Antibody variants against Brachyspira Cas2

The surface we are looking at belongs to the CRISPR-associated endonuclease Cas2 from Brachyspira. It takes in a lysine-rich stretch near the N terminus, a helix face carrying leucines and polar residues, and the end of a strand. Our binder is an antibody Fv.

Target sequence: MNIKKEYTILIIYDISNDKTRNKIFHILSGYGHNIQKSAFLCILTNLVYKNMLLALNKIRIEETDSICIYKLFKFKSVIIGKQLNNLFDKNYIIL

Starting design: VH: QITLKESGPTLVKPTQTLTLTCTVSGFSLTDYDVHWIRQPPGKALEWLGVIEQNGDTEYNAAFMSRLTITKDNSKNQVVLTMNNMDPVDTATYYCARLGELDDELAYWGQGTLVTVSS VL: DIQMTQSPSSLSASVGDRVTITCKASQDIFIFLAWYQQKPGKAPKLLIYDATNRYTGVPDRFSGSGYGTDFTFTISSLQPEDIATYFCQQYLSKPFTFGQGTKLEIK

Predicted structure:
């Protein structure tokens, strides 16, 4: 099986305008899973990752807004508090 | 230490086939893509193609009809084959690898000059 | 294919001068741009990636800026060892494409 290299991408955003925030949520839902109110975890090839960045870059945001995008390598996670349906967490415990 | 080194003939006659070998060290060909780039004397670099860690290839459309890239993971070798060489193909040929985090070409071989003349 | 237009094609400057080279992409490449130094007879050496980030071991007199289509490479204080040709390169999409270079000479 010829599997392309994939990267774990964490996106965290802080957007003041509701309409803009919903648009970002919709875009990111096409790439990965919502793991917190304004956080997504994606598993992407470099090509799809670059496409996601271009799509996010087209969204006008205000000066006080931010979209932070982290390409992760070998990581562990710990969840404290409310249990969520975090499909990615189960897939990463082994790593 | 990550290294790449090109080897092969330095003189090729027009219409002949060029075969260059890139020998890599310090990383596995099953983990990283290897790119081929050339530079005609005094001119800009031209990206030729890539062989990906999984064995898939992608070629620059300008060279696609006469270019083949193959590899042997166990021998740490990537092979460029270019058919029907012409004097305009005179260039220094490089193999290269991307950096650890991104798509930038961080590691380059020393290059080998290939002259195509009758 | 994405065309990379670099200017100037050559440049003469004195040691200690601030040097600026520009690169323009034919379409929006966001931040997917690198700058290379190439000395005669040598392979290109990566200096800047993702438009602004210095590669490991690169002196901080080298910097990059810009996003989208217009990019700038700067040497804040030119040193004698900086004599080289400098190239930009886009890596948004294949084929990867390069600027034609700026040959930098010391007066």
């Amino acid at each position: 099986m010829n599997i392309k290299k994939e990267y774990t991408i964490l996106i965290i955003y802080d957007i003041s305008n509701d309409k803009t925030r919903n648009k970002i949520f919709h875009i990111l839902s096409g790439y990965g899973h919502n793991i917190q109110k304004s956080a997504f975890l994606c598993i992407l090839t470099n090509l799809v990752y670059k496409n996601m960045l271009l799509a996010l870059n087209k969204i006008r945001i205000e000066e006080t807004d931010s979209i932070c995008i982290y390409k992760l390598f070998k990581f562990k996670s710990v969840i404290i508090g409310k249990q969520l349906n975090n499909l990615f967490d189960k897939n990463y415990i082994i790593l | 230490q990550i290294t790449l080194k090109e080897s092969g003939p330095t003189l090729v006659k027009p219409t002949q086939t060029l075969t260059l070998t890139c020998t890599v060290s310090g990383f596995s060909l099953t983990d990283y893509d290897v790119h081929w780039i050339r530079q005609p004397p005094g001119k800009a670099l031209e990206w030729l193609g890539v062989i990906e860690q999984n064995g898939d290839t992608e070629y620059n459309a300008a060279f696609m009809s006469r270019l083949t890239i193959t590899k042997d993971n166990s021998k740490n070798q990537v092979v460029l084959t270019m058919n029907n060489m012409d004097p305009v193909d005179t260039a220094t040929y490089y193999c290269a690898r991307l950096g650890e985090l991104d798509d930038e070409l961080a590691y380059w071989g020393q290059g080998t000059l290939v002259t195509v003349s009758s | 294919d994405i065309q990379m237009t670099q200017s100037p094609s050559s440049l003469s400057a004195s040691v200690g001068d601030r040097v600026t080279i520009t690169c323009k992409a034919s379409q929006d490449i966001f931040i997917f741009l690198a700058w290379y130094q190439q000395k005669p007879g040598k392979a290109p050496k990566l200096l800047i990636y993702d438009a602004t980030n210095r590669y490991t071991g690169v002196p901080d007199r080298f910097s990059g800026s810009g996003y989208g289509t217009d990019f700038t490479f700067t040497i804040s204080s030119l040193q004698p060892e900086d004599i080289a040709t400098y190239f930009c390169q886009q890596y948004l999409s294949k084929p990867f494409t390069f600027g034609q270079g700026t040959k930098l000479e010391i007066k």

Nothing here is measured: the structures and the effects on binding are all computed. Binder residues carry the label VH or VL, and unlabelled residues are the target's. Numbering is sequential along each chain. Each trial modifies the best design so far, which we call the template.

1. We begin with VH E52->Y/VH Q53->N/VL F30->I. The glutamate forms a salt bridge with K4, the glutamine hydrogen-bonds to the I3 backbone, and the phenylalanine rests on L53 and N57. Predicted binding is about the same, so the template stays. Both VH interactions disappear, along with a bridge from VH D56 to K4, while the isoleucine adds L54 to its contacts. That packing may offset the polar losses.

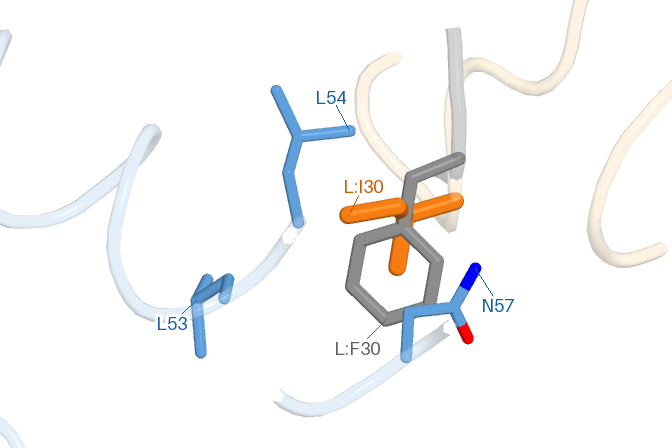
VL F30->I beside L53, L54 and N57, with the old side chain gray, the new one orange and target residues blue. These views use one predicted model apiece and draw its polar contacts as dashes; the text counts only contacts that most of the models share.

2. Next comes VH N54->L/VH D103->S/VL Y91->W. The asparagine lies against N2, the aspartate bonds to N46 and pairs with K50, and the tyrosine makes a backbone hydrogen bond to K50. The calculation disfavors this set and yields no reliable pose. Removing the charge opposite K50 is one plausible cause.

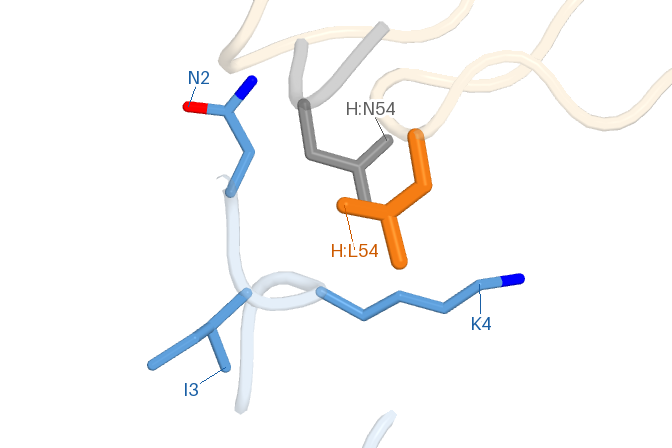
VH N54->L with target N2, I3 and K4.

3. In VH D102->M/VL Y91->W, we replace an aspartate that grazes K71 and the same tyrosine at K50. The variant is predicted to bind worse, and its placement is uncertain. The bulky tryptophan is shared with trial 2, which makes it a suspect, but it is never tested alone.

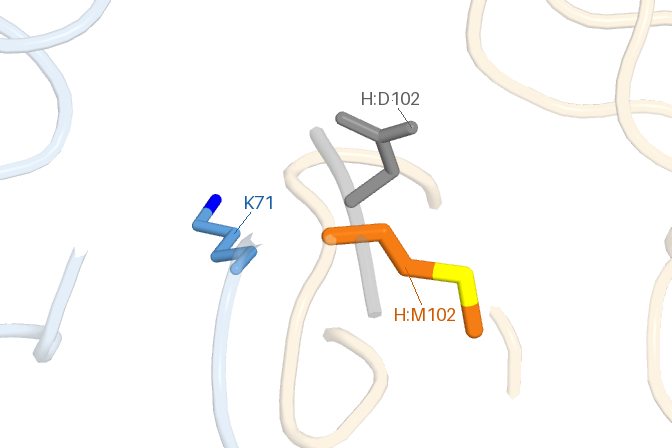
VH D102->M with target K71.

4. Now consider VH Y32->D/VH L101->Y. The tyrosine brushes K5, while the leucine contacts F73 and makes a backbone hydrogen bond to K71. Computed binding hardly changes, and we keep the template. The new residues make the same contacts, probably because a backbone bond can survive a change of side chain and either a leucine or a ring can lie against F73.

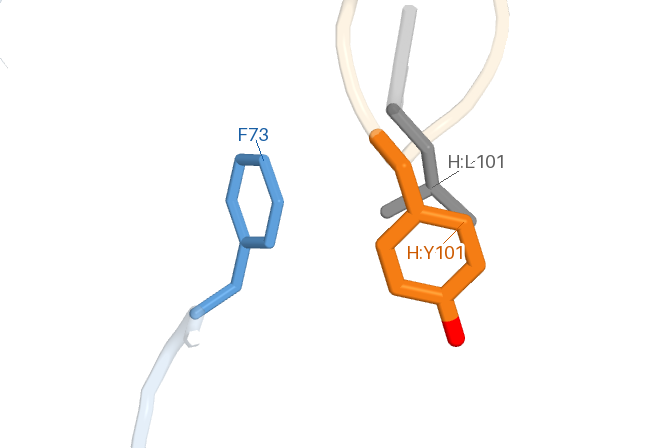
VH L101->Y with target F73.

5. VH D102->Y/VH D103->S replaces neighboring aspartates, the first near K71 and the second engaging N46 and K50. This pair is strongly disfavored by the calculation. We have no dependable structure to inspect, but a loop facing two lysines may well need its negative charge.

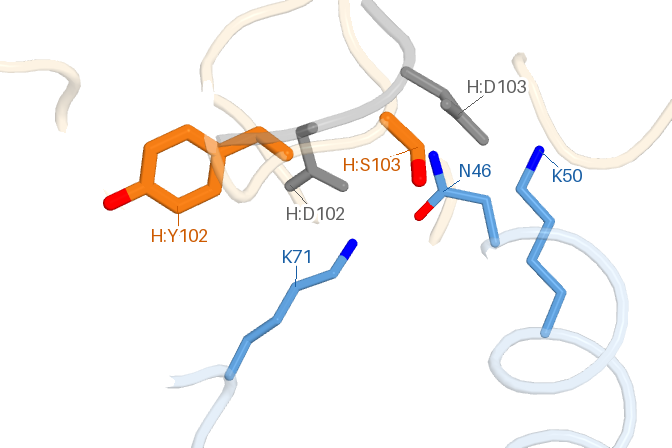
VH D102->Y/VH D103->S with target N46, K50 and K71.

6. With VH N54->D/VL F30->I, we revisit the asparagine on N2 and the ring on L53 and N57. The result is predicted to bind better and becomes the template. The new aspartate pairs with K4 as VH D56 lets go, and the isoleucine sits on L53 and L54. Elsewhere, VH D102 gains a hydrogen bond to N46 and a salt bridge to K71. Better charge pairing may explain the gain, though we cannot credit either mutation alone.

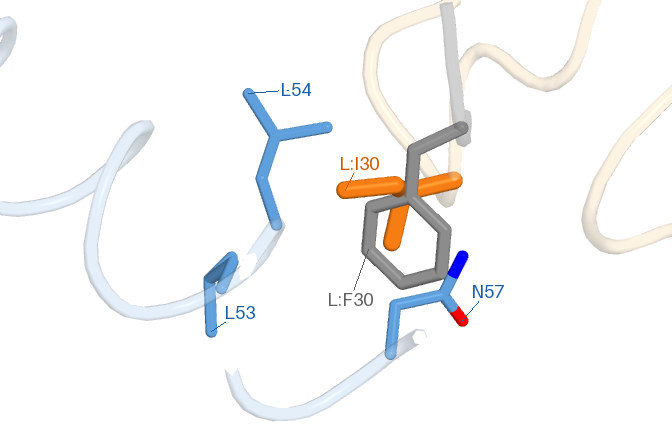
VL F30->I with target L53, L54 and N57.

7. VH D103->Y/VL F32->I changes the aspartate at N46 and K50 and a ring spanning Y49, K50 and L53. Together they are predicted to destabilize the complex. The tyrosine finds no lasting partner and the isoleucine only skims L53. VH D102 loses its K71 bridge, although VH D56 regains K4. Lost charge pairing and thinner coverage of the helix probably both matter.

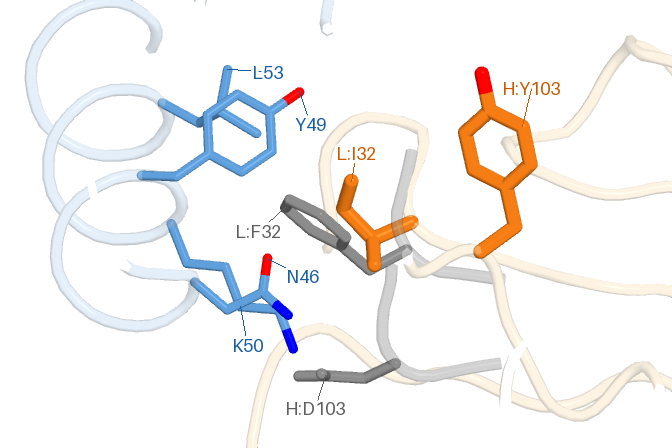
VH D103->Y/VL F32->I with target N46, Y49, K50 and L53.

8. We turn to VH T30->V/VH Q53->Y/VL I30->Y. The threonine just reaches M1, the glutamine bonds to the I3 backbone, and the isoleucine covers L53 and L54. Predicted binding is far worse. No trustworthy pose emerges, so losing the glutamine's hydrogen bond is only a possible reason.

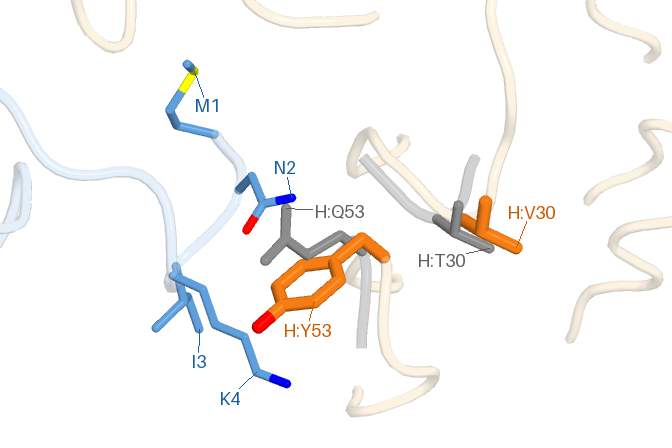
VH T30->V/VH Q53->Y with target M1, N2, I3 and K4.

9. Take VH L101->R/VH D102->P/VH D103->E/VL Y91->E. The leucine and tyrosine make backbone bonds to K71 and K50, respectively, while the aspartates pair with those lysines and bond to N46. The calculation disfavors the combination. Arginine and proline both reach F73, but the arginine brings positive charge close to K5, and VH E103 holds no stable contact. The VL backbone bond survives and VH E104 pairs with K5, apparently too little to replace the aspartates.

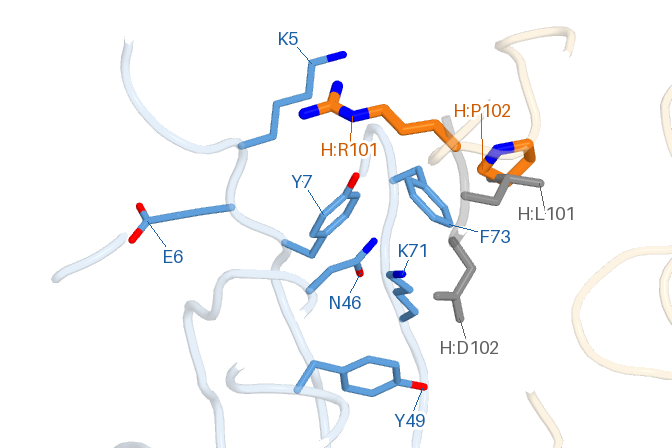
VH L101->R/VH D102->P with target residues including K5, Y7, N46, K71 and F73.

10. VH E52->D/VH E100->Y/VH D102->Q alters three acids, paired in turn with K4, K5 and K71. This variant is predicted to bind worse. All three bridges vanish, the binder shifts, and the hydrogen bonds from VH Q53 to I3 and from VH position 102 to N46 go too. The shorter acid at VH position 52 suggests that reach matters as well as charge.

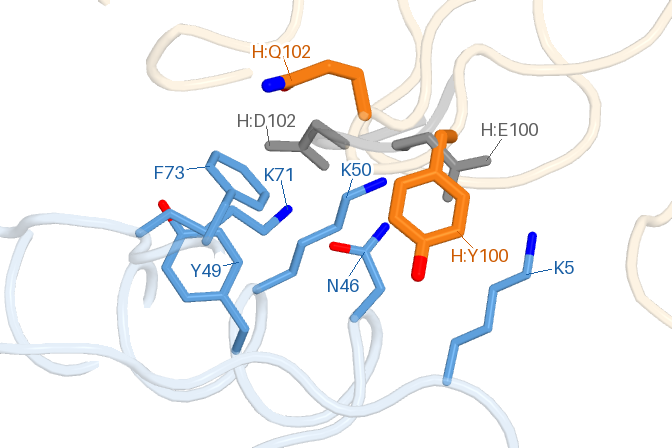
VH E100->Y/VH D102->Q with target residues including K5, N46, K50 and K71.

11. Next is VH L98->Q/VL I30->F/VL F32->Y. The leucine has no regular target contact, the isoleucine touches L53 and L54, and the phenylalanine meets Y49, K50 and L53. The calculation favors this set, and all three mutations enter the template. The glutamine also has no regular contact, VL F30 extends to N57, and VL Y32 adds a hydrogen bond to Y49. Salt bridges form from VH D56 to K4 and from VH D102 to K50. These gains seem to outweigh the contacts lost by VL Y67 at N57 and VL L92 at L54.

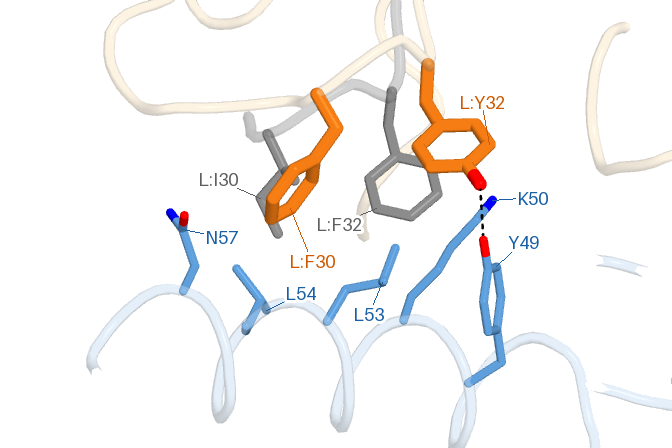
VL I30->F/VL F32->Y with target Y49, K50, L53, L54 and N57.

12. In VH E52->S/VH L101->M/VL L92->W, the outgoing glutamate pairs with K4, the VH leucine meets K71 and F73, and the VL leucine leans on K50. The mutations are predicted to destabilize the complex greatly. Methionine and tryptophan both add packing, but the serine scarcely reaches K4, VH D102 loses its K50 bridge, and VH D103 its N46 bond. Extra bulk appears a poor exchange for those polar contacts.

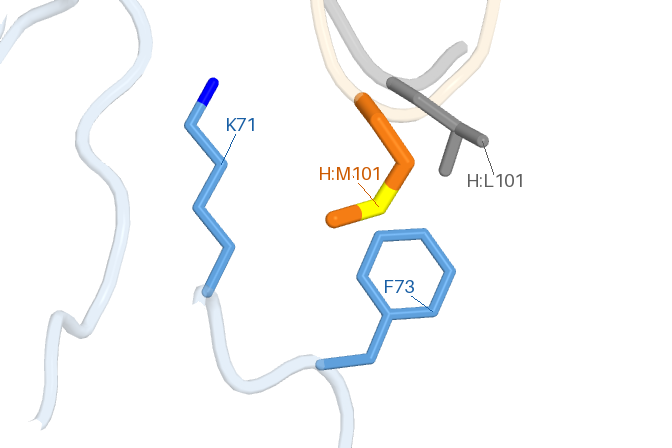
VH L101->M with target K71 and F73.

13. VH D54->Y/VH L101->Q/VL F30->W changes the aspartate at N2 and K4, the leucine at K71 and F73, and the ring over L53, L54 and N57. The design is predicted to bind much worse and cannot be placed with confidence. The larger aromatic groups may crowd their sites, but we have no contacts to confirm it.

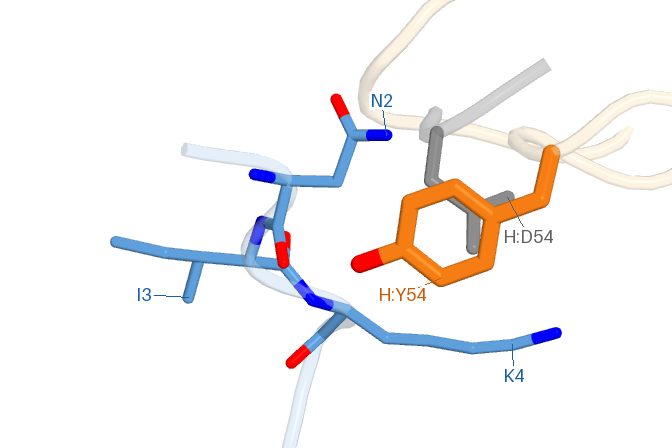
VH D54->Y with target N2, I3 and K4.

14. VH D54->S/VH L101->D/VL F30->L/VL Y32->F replaces the same three residues, plus the tyrosine bonded to Y49. The set is predicted to stabilize the complex, and we carry it forward. The serine trades the K4 salt bridge for a backbone bond to N2, and the aspartate keeps the K71 backbone bond while leaving F73. Both VL residues preserve their packing, without the Y49 hydrogen bond, and VL Y67 and VL L92 recover N57 and L54. A better fit along the helix may contribute, as may another acid in a loop facing lysines.

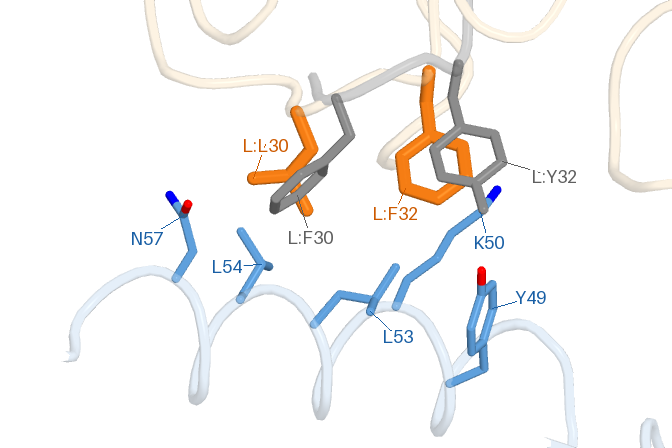
VL F30->L/VL Y32->F with target Y49, K50, L53, L54 and N57.

15. Now we have VH S54->D/VH Q98->L/VH E100->D/VL L30->I. The serine contacts N2 and K4, the glutamine grazes Y7, the glutamate brushes K5 and F73, and the leucine covers L53, L54 and N57. The calculation strongly disfavors this variant. VH D54 pairs with K4, VH D100 makes a backbone bond to K5, and the isoleucine keeps the helix contacts. VH D102, however, loses its bonds to N46 and K50, which may be the real cost, since the mutated residues' own contacts explain little.

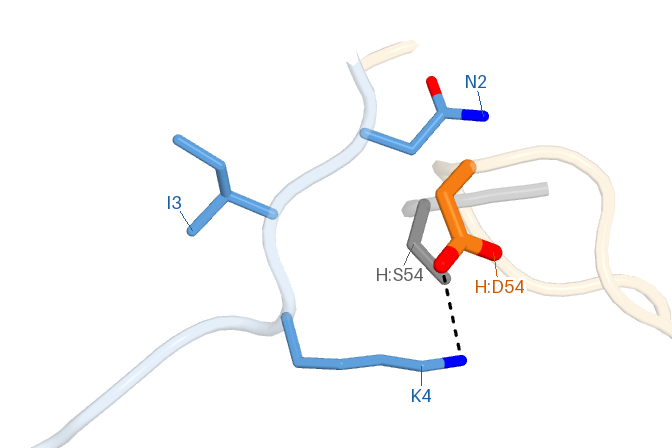
VH S54->D with target N2, I3 and K4.

16. VH G55->A/VL L30->V/VL Y91->F involves a glycine with no lasting target contact, the leucine on L53, L54 and N57, and the tyrosine at K50. Binding is predicted to be far worse. The alanine gains no contact and the K50 backbone bond persists, but the valine reaches only L54. It may be too short, although the other mutations could disturb the binder's loops.

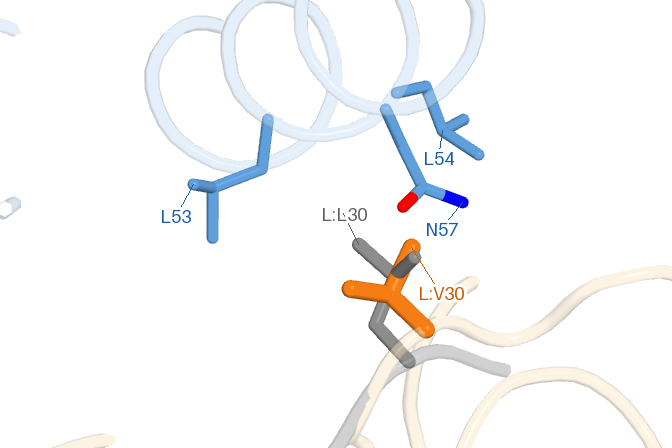
VL L30->V with target L53, L54 and N57.

The best design is the template from trial 14. It differs from the start by VH N54->S/VH L98->Q/VH L101->D/VL F30->L and is predicted to bind far better, with moderate confidence in the modelled interface.

Final design: VH: QITLKESGPTLVKPTQTLTLTCTVSGFSLTDYDVHWIRQPPGKALEWLGVIEQSGDTEYNAAFMSRLTITKDNSKNQVVLTMNNMDPVDTATYYCARQGEDDDELAYWGQGTLVTVSS VL: DIQMTQSPSSLSASVGDRVTITCKASQDILIFLAWYQQKPGKAPKLLIYDATNRYTGVPDRFSGSGYGTDFTFTISSLQPEDIATYFCQQYLSKPFTFGQGTKLEIK

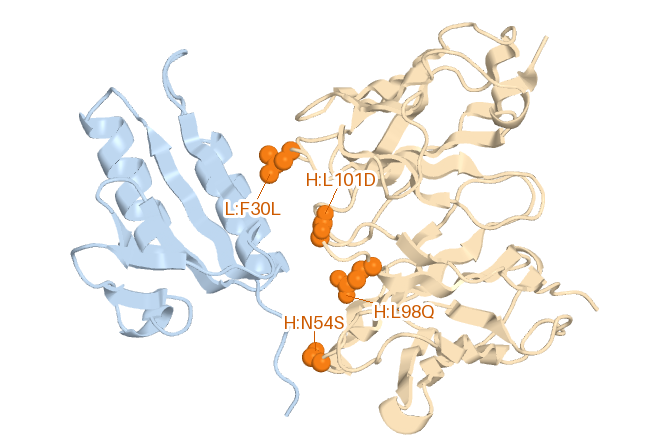
The final complex, with the target pale blue, the binder pale orange and side chains that differ from the start as orange spheres.

So what does this target want? The predictions favor acids facing its lysines: VH E52 and VH D56 at K4, and VH D102 and VH D103 around N46, K50 and K71. They favor VH Q53 bonding to the N-terminal backbone and, in the best combination, a small serine at VH position 54 and an aspartate at VH position 101 that keeps the K71 backbone bond.

On the helix, they favor a hydrophobic residue at VL position 30 that spans L53, L54 and N57, and an aromatic ring at VL position 32. VL Y91 and VL L92 support these at K50, while VL D28 and VL Y67 hydrogen-bond to N57. The calculations argue against replacing the aspartates at VH positions 102 and 103, placing arginine near K5, or introducing tryptophan at VL positions 30, 91 or 92. Because every trial combines mutations, these preferences for single positions remain inferences.